# Fitting a nanobody to a heavy-metal-associated domain

A site where oily side chains lie beside positive charges poses a chemical problem: a binder must cover the nonpolar surface without leaving polar groups stranded. Here that site spans two helices and a loop of a heavy-metal-associated domain-containing protein from a Spirochaetaceae bacterium.

Target: MKAAENATTKHAILDLFGANCTSCSIAIEHLGRKMDGVTDIVVDRGSSTIQLEYNGDQQVLDKLCDFVARLGYEARVKTTD

Starting nanobody: QVQLVESGGGLVQAGDSLRLACAASGITGILIYMGWFRQAPGKEREYIARILIHGGTTYYADSVKGRYTISRDNAKNTAYLQMNSLKPEDTANYYCAARDDLTDYVGEEYYDYWGQGTQVTVSS

In silico complex, binder last:
């Protein structure tokens, strides 16, 4: 009975390459917050990662990596729930 | 809030070069593209060029390709438009614009932040 209530926020960590500036982090977080299916996004400059809360849809991860590439950086999925 | 301020406009003769600057201030980290439009008297505002702030990719309207160059100085949050071989038909009010998304559309309706313009007049 139910399991529909288990549609929970999923988490992903992506490695981030080339984005070593404050404005780079702000841009990634800003664009990410505009994406459908994203609950939260934080760039951790100390670990060079993107920490993402999202709906678990692979398309969200693909779109995130795509726009990061279009900014001239690179993101690669490291872990997912 | 983001503010854009253009400078470098003026009166020049046909064949001259001119460099426009657009300084961005405020919460500039959200900006993704900066670009230039122009409006000649009695005409609609015309897209000229844009630069992707991150990575530096540039795009140009066919009407100015080969004569204009857009560039940026990351440290100053400033975009430049170098205009060479100017012609009287380049006479216009030149506007800096910026936006905070990655869409590839060129229409002015996709830009949320605008300067007040700088006049360029090219005499024959």
């Amino acid at each position: 009975m139910k399991a529909a209530e288990n549609a929970t926020t999923k988490h992903a960590i992506l490695d981030l390459f080339g984005a070593n500036c404050t404005s780079c982090s702000i841009a990634i977080e800003h664009l990410g917050r505009k994406m459908d299916g994203v609950t939260d996004i934080v760039v951790d400059r100390g670990s060079s990662t993107i920490q993402l809360e999202y709906n678990g849809d692979q398309q969200v991860l693909d779109k995130l990596c795509d726009f990061v590439a279009r900014l001239g950086y690179e993101a690669r999925v490291k872990t997912t729930d | 809030q983001v503010q854009l301020v253009e400078s470098g406009g003026g009166l020049v003769q046909a064949g001259d070069s001119l460099r426009l600057a657009c300084a961005a201030s405020g919460i500039t980290g959200i900006l993704i593209y900066m670009g230039w439009f122009r409006q000649a008297p009695g005409k609609e505002r015309e897209y000229i060029a844009r630069i992707l702030i991150h990575g530096g990719t540039t795009y140009y309207a066919d009407s100015v390709k080969g004569r204009y160059t857009i560039s940026r100085d990351n440290a100053k949050n400033t975009a430049y438009l170098q205009m060479n071989s100017l012609k009287p038909e380049d006479t216009a009010n030149y506007y800096c614009a910026a936006r905070d998304d990655l869409t590839d559309y060129v229409g002015e309706e996709y830009y949320d932040y605008w300067g007040q313009g700088t006049q360029v007049t090219v005499s024959s």

All structures and binding effects are computed estimates, with no experiment behind them. Residues are numbered sequentially along each chain, without an antibody numbering scheme. Changes are always in the binder, and each candidate is compared with the parent sequence, the best so far.

## CDR2 and its neighbors

Q: What do H54Q and G55I do in CDR2?

A: They are predicted to destabilize the complex. His54 rests against the target's Ser23, Ala27, Leu71 and Tyr73, hydrogen-bonding to the last. Gln54 keeps only Leu71, and Ile55 merely grazes the target, so the lost ring contacts may matter.

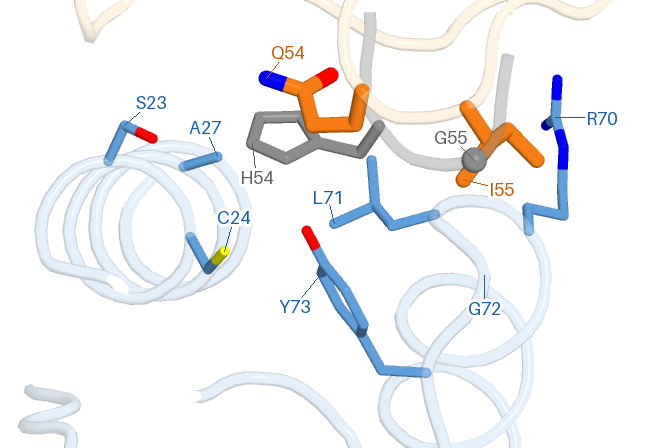
H54Q and G55I near Leu71 and Tyr73, with old side chains gray, new ones orange and target residues blue. The close-ups each come from a single predicted structure, whose polar contacts are dashed; the text goes by what most predictions agree on, which may be fewer bonds.

Q: How do L52F and G55K fare in the same loop?

A: This pair is predicted to stabilize the complex and enters the parent sequence. Phe52 covers target Leu71 as leucine does, while Lys55 reaches across Leu71 and Gly72, adding surface that glycine lacks. Binder Asp101 gains a salt bridge to target Lys34, although Asp104 loses its bridge to target Arg70, and His54 leaves Ser23 and Ala27.

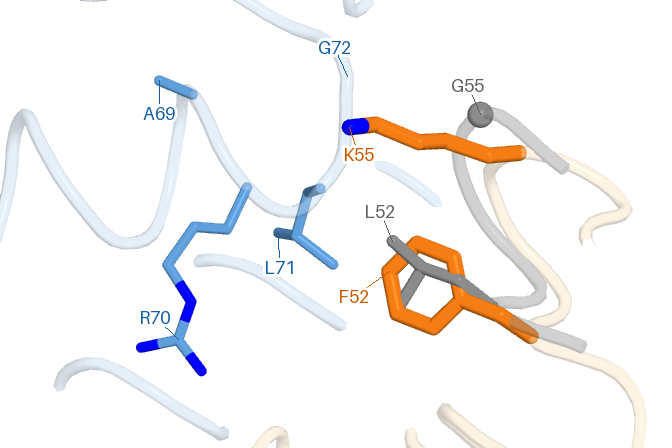
L52F and G55K beside target Arg70, Leu71 and Gly72.

Q: What follows from K55R with L102A in CDR3?

A: The prediction is strong destabilization, with no reliable bound arrangement. Arginine preserves the charge over target Leu71 and Gly72, but alanine is probably too short to replace Leu102 against target Phe67 and Arg70.

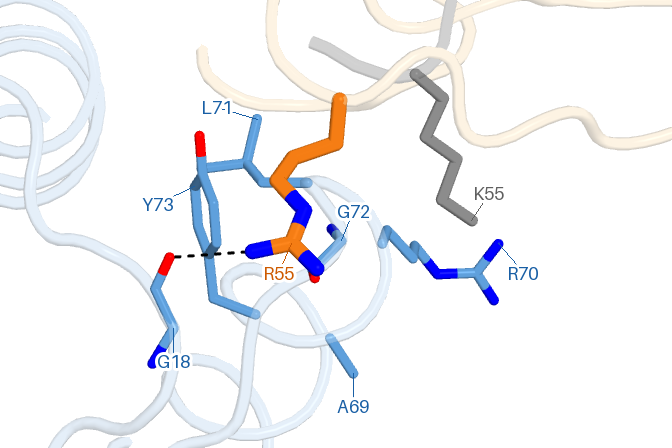
K55R near target Leu71 and Gly72.

## The loops along both helices

Q: What happens with D100Y and D101A in CDR3?

A: The complex is predicted to be greatly destabilized, and its geometry becomes uncertain. Both aspartates form salt bridges with target Lys34, and Asp100 also hydrogen-bonds to target His30. Neither replacement offers a negative charge, a plausible cause.

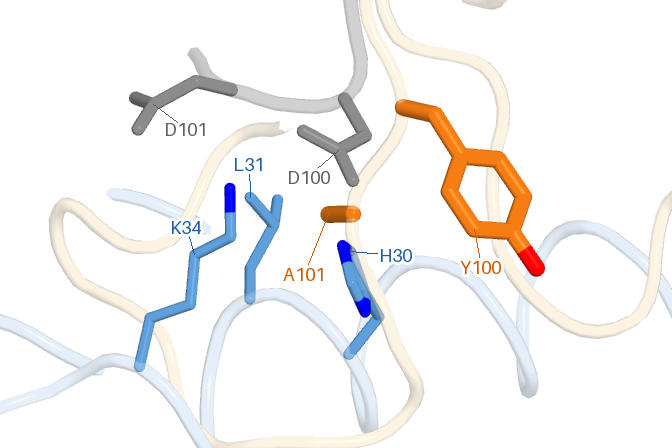
D100Y and D101A, laid onto the parent's pose, near target His30 and Lys34.

Q: And F52M with H54F in CDR2?

A: Modeling predicts a less stable complex. Met52 still covers target Leu71. Phe54 touches more of the target than His54, adding Ser23 and Ala27, but cannot hydrogen-bond to Tyr73. That bond may be worth more than extra packing.

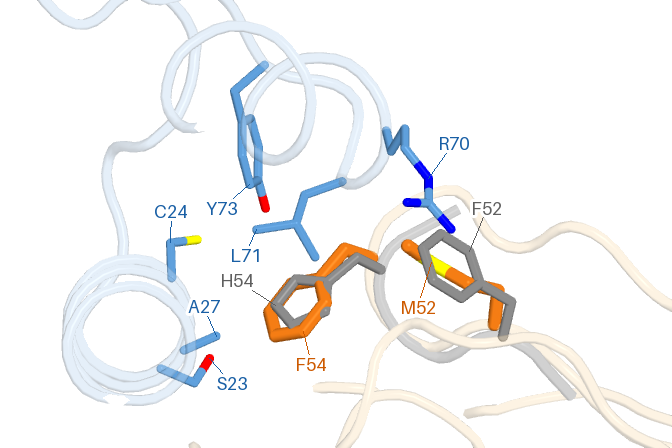
F52M and H54F near target Ala27, Leu71 and Tyr73.

Q: How does I30Q in CDR1 combine with K55D?

A: Together they are predicted to destabilize the complex severely, leaving no trustworthy placement. Ile30's nonpolar contact with target His30 passes to a polar amide, while the long lysine over target Leu71 and Gly72 becomes a short acid. Either could be responsible.

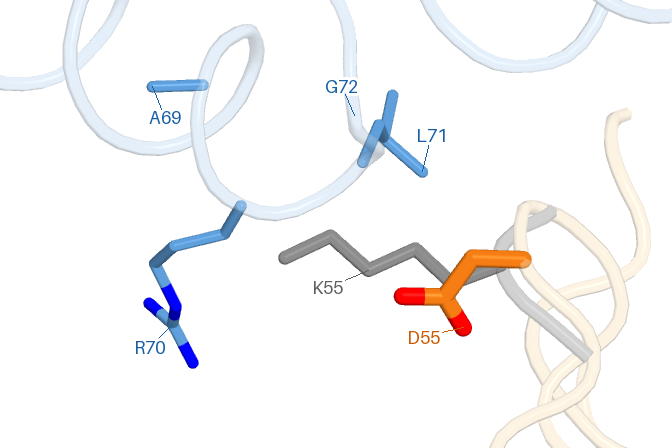
K55D, laid onto the parent's pose, near target Leu71 and Gly72.

Q: What comes of G29F in CDR1 with F52M?

A: A large loss of stability is predicted, and the binder finds no convincing position. Gly29 skims target Ser23, Ile26 and Ala27, where a ring might crowd the helix. Methionine can reach target Leu71, as seen earlier, but its share is unknown.

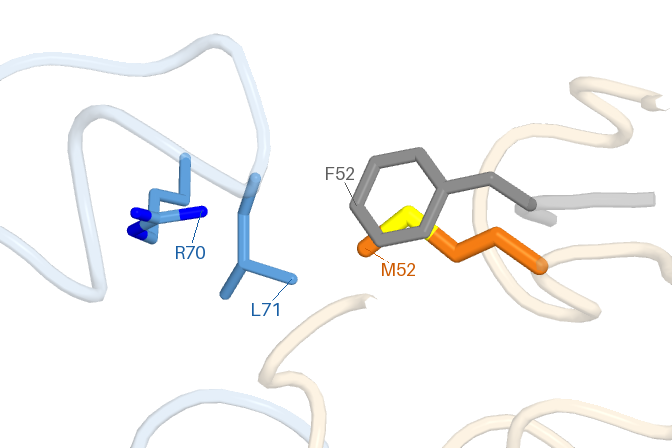
F52M beside target Arg70 and Leu71.

Q: What is the effect of I30L and D101I?

A: They are predicted to destabilize the complex markedly, with no dependable pose. Leucine shifts the branching of the side chain against target His30, and isoleucine removes Asp101's charge opposite target Lys34. Both shape and charge could contribute.

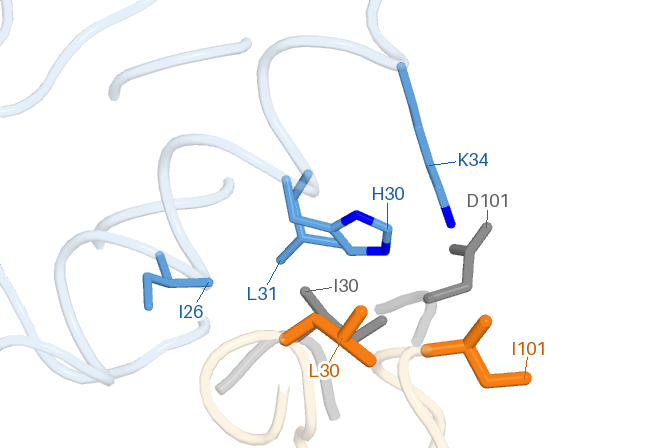
I30L and D101I near target His30 and Lys34.

Q: Where do G29I and F52Y lead?

A: The predicted complex is far less stable, and its arrangement is unresolved. Isoleucine adds bulk where Gly29 passes the target's Ser23, Ile26 and Ala27. Tyrosine adds a hydroxyl to the ring on target Leu71, which may suit that oily surface less well.

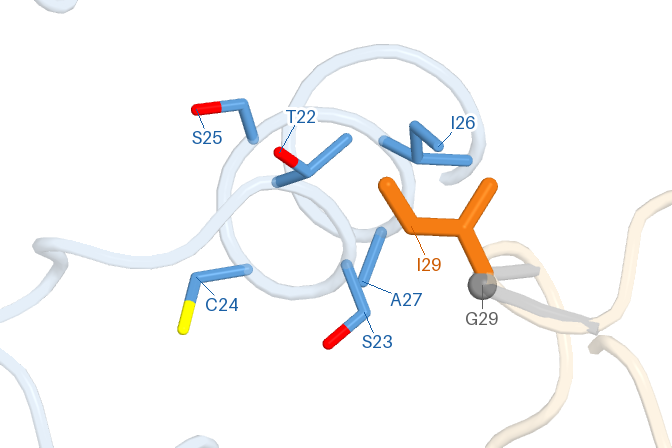
G29I, laid onto the parent's pose, near target Ser23, Ile26 and Ala27.

Q: What about F52L with Y105D in CDR3?

A: This candidate is predicted to stabilize the complex and becomes the parent sequence. The restored Leu52 only brushes target Arg70 and Leu71, and position 105 has no lasting target contact before or after. Elsewhere, binder Ile32 gains packing on Leu71 and His54 on Ala27. Lys55 trades its Leu71 packing for a hydrogen bond between their backbones, and Asp101's salt bridge disappears. The benefit looks indirect and cannot be assigned to either change.

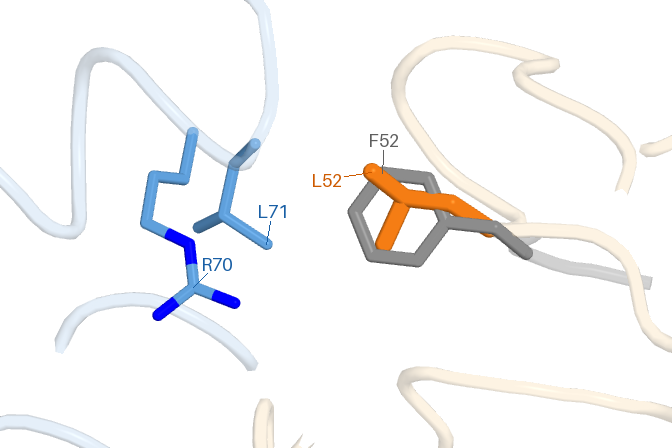
F52L beside target Arg70 and Leu71.

## CDR1 and the surrounding contacts

Q: How do G29T and D101F compare?

A: They are predicted to destabilize the complex heavily, and no clear pose emerges. Gly29 only skims the target helix, and Asp101 now barely reaches target Leu31 and Lys34. Such light contacts do not explain the result, though loop shape might.

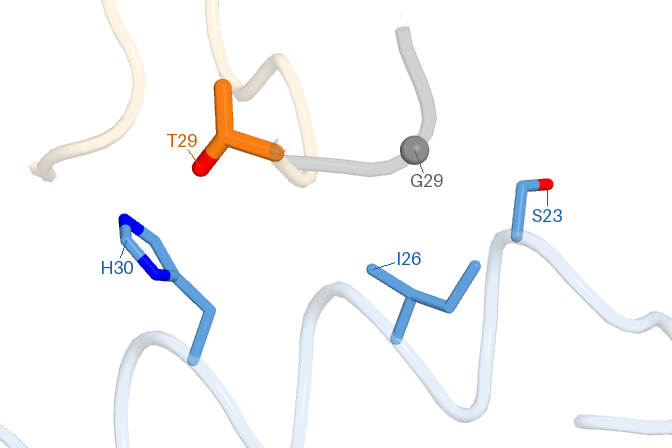
G29T, laid onto the parent's pose, near target Ser23, Ile26 and His30.

Q: What do G29K and Y33D do within CDR1?

A: Substantial destabilization is predicted. Lys29 gains packing on target Ile26, and binder His54 on Ser23. However, Asp33 loses tyrosine's faint contact with target Arg70, and binder Leu102 loses its backbone hydrogen bond to that arginine. An added acid does not guarantee a salt bridge.

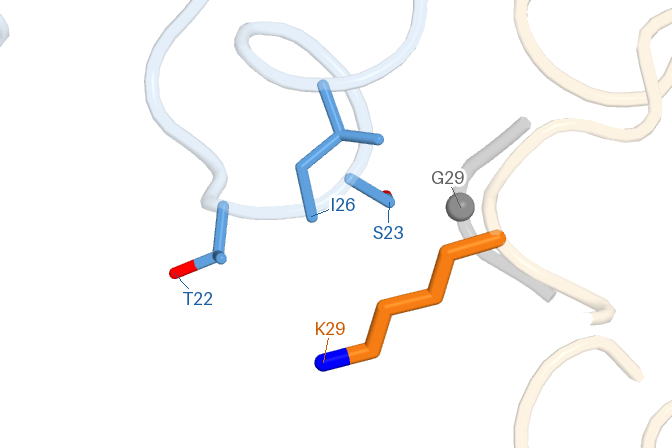
G29K near target Ser23 and Ile26.

Q: And Y33D paired with H54W?

A: Again the prediction is a much less stable complex, here without a credible pose. Tryptophan may be too large for His54's place among target Ala27, Leu71 and Tyr73. Y33D, which removes the ring near target Arg70, could also contribute.

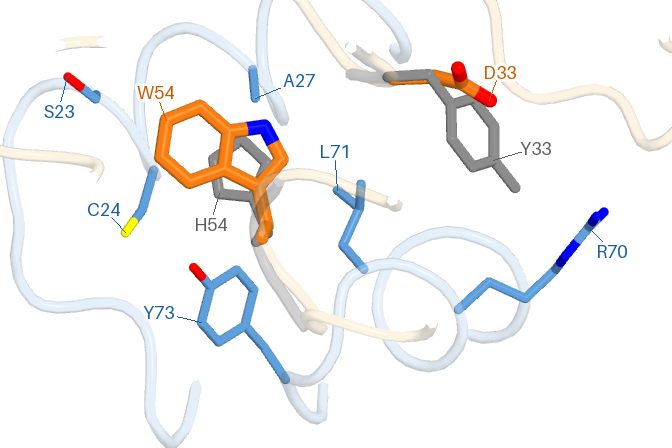
Y33D and H54W near target Arg70, Leu71 and Tyr73.

Q: What results from I30V and I32L?

A: These changes are predicted to destabilize the complex greatly. Val30 still meets target His30, but Leu32 touches only Leu31, whereas Ile32 spans target Leu31 and Leu71. Binder Lys55 regains packing on Leu71, yet linking the two helices may matter more.

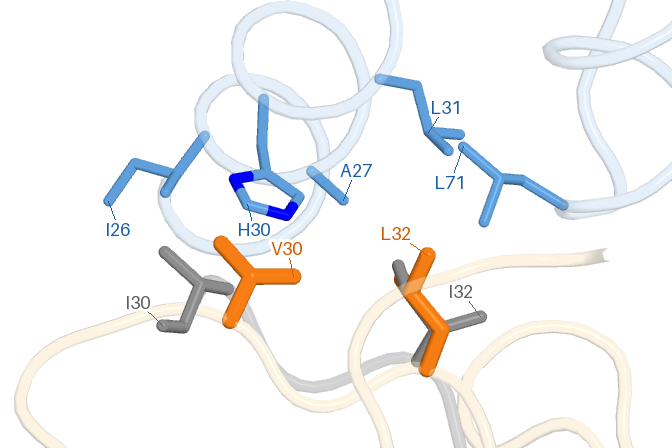
I30V and I32L near target His30, Leu31 and Leu71.

Q: How does I32V fare with D101Y?

A: The pair is predicted to cause major destabilization, leaving the binding mode undetermined. Valine may be too short to span target Leu31 and Leu71, while tyrosine replaces a small acid near target Lys34 with a bulky ring.

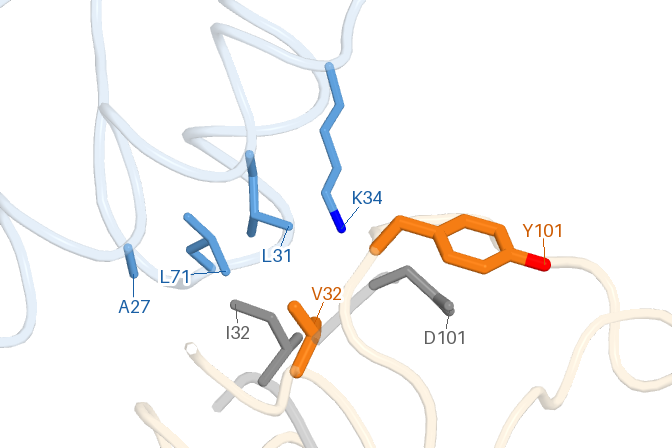
I32V and D101Y near target Leu31, Lys34 and Leu71.

Q: What happens when G29T joins L52Y?

A: Predicted stability falls sharply. Thr29 only grazes target His30. Tyr52 goes beyond leucine's light touch, packing on target Leu71 and Tyr73 and hydrogen-bonding to the latter. Meanwhile binder His54 loses its Tyr73 bond, and both it and Ile32 leave Leu71. Despite other small gains, the new contacts seem to displace more useful ones.

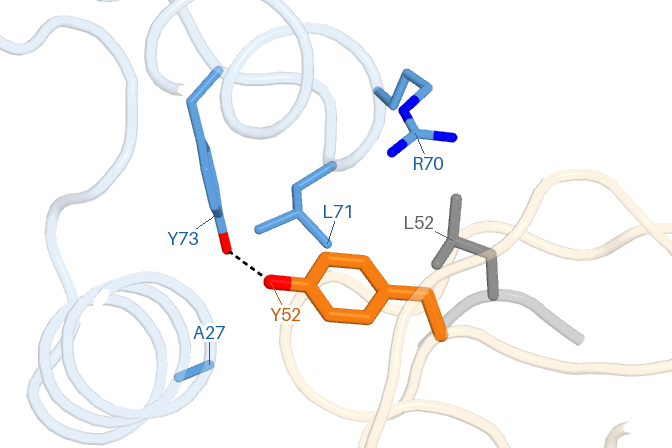
L52Y near target Leu71 and Tyr73.

Q: What do H54D and D100E bring?

A: They are predicted to destabilize the complex severely, with no well-defined pose. Aspartate puts a charge where histidine meets target Ala27, Leu71 and Tyr73. Glutamate retains Asp100's charge, but its extra carbon may misalign the bonds to target His30 and Lys34.

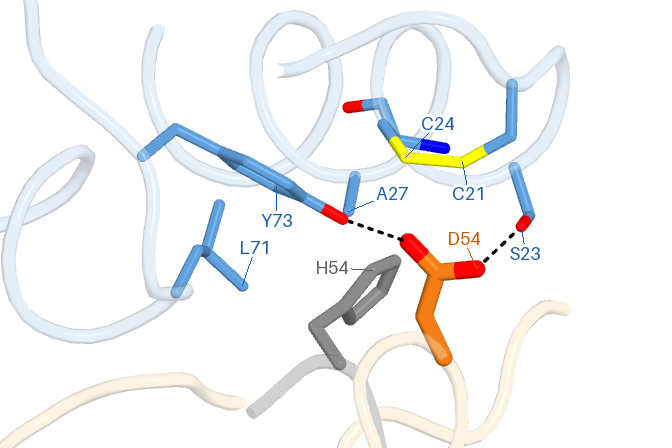
H54D near target Ala27, Leu71 and Tyr73.

## The whole interface

The best design is the candidate made with F52L and Y105D, which differs from the start only by G55K and Y105D. It is predicted to form a far more stable complex than the starting nanobody, with moderate confidence in the modeled interface.

Final sequence: QVQLVESGGGLVQAGDSLRLACAASGITGILIYMGWFRQAPGKEREYIARILIHKGTTYYADSVKGRYTISRDNAKNTAYLQMNSLKPEDTANYYCAARDDLTDDVGEEYYDYWGQGTQVTVSS

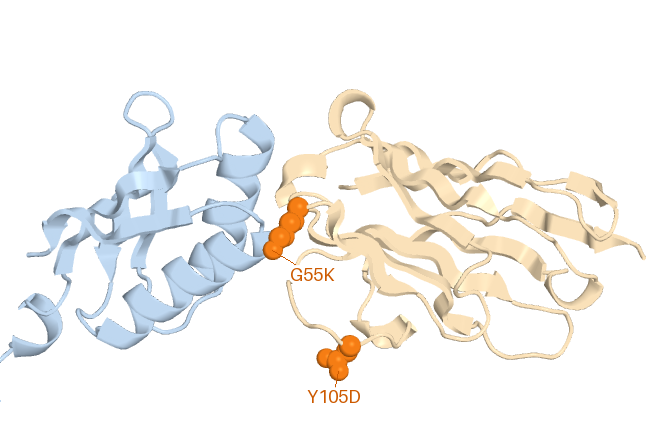
The final complex, with the target pale blue, the binder pale orange and side chains differing from the start as orange spheres.

The predictions favor closely fitted nonpolar side chains in the binder: Ile30 on target His30, Ile32 across Leu31 and Leu71, and Leu102 against Leu31, Phe67, Arg70 and Leu71. Polar partners complete the fit, with binder His54 hydrogen-bonding to Tyr73, Lys55 lying along Leu71 and Gly72, Asp100 engaging His30 and Lys34, and Asp104 pairing with Arg70.

They disfavor enlarging binder Gly29, replacing Tyr33 with an acid, putting tyrosine at 52, giving up His54, reshaping the two isoleucines or removing the charge at 100 or 101. Because every change comes in a pair, these remain inferences, but the modeled site appears to reward precise shape and placed hydrogen bonds over added bulk.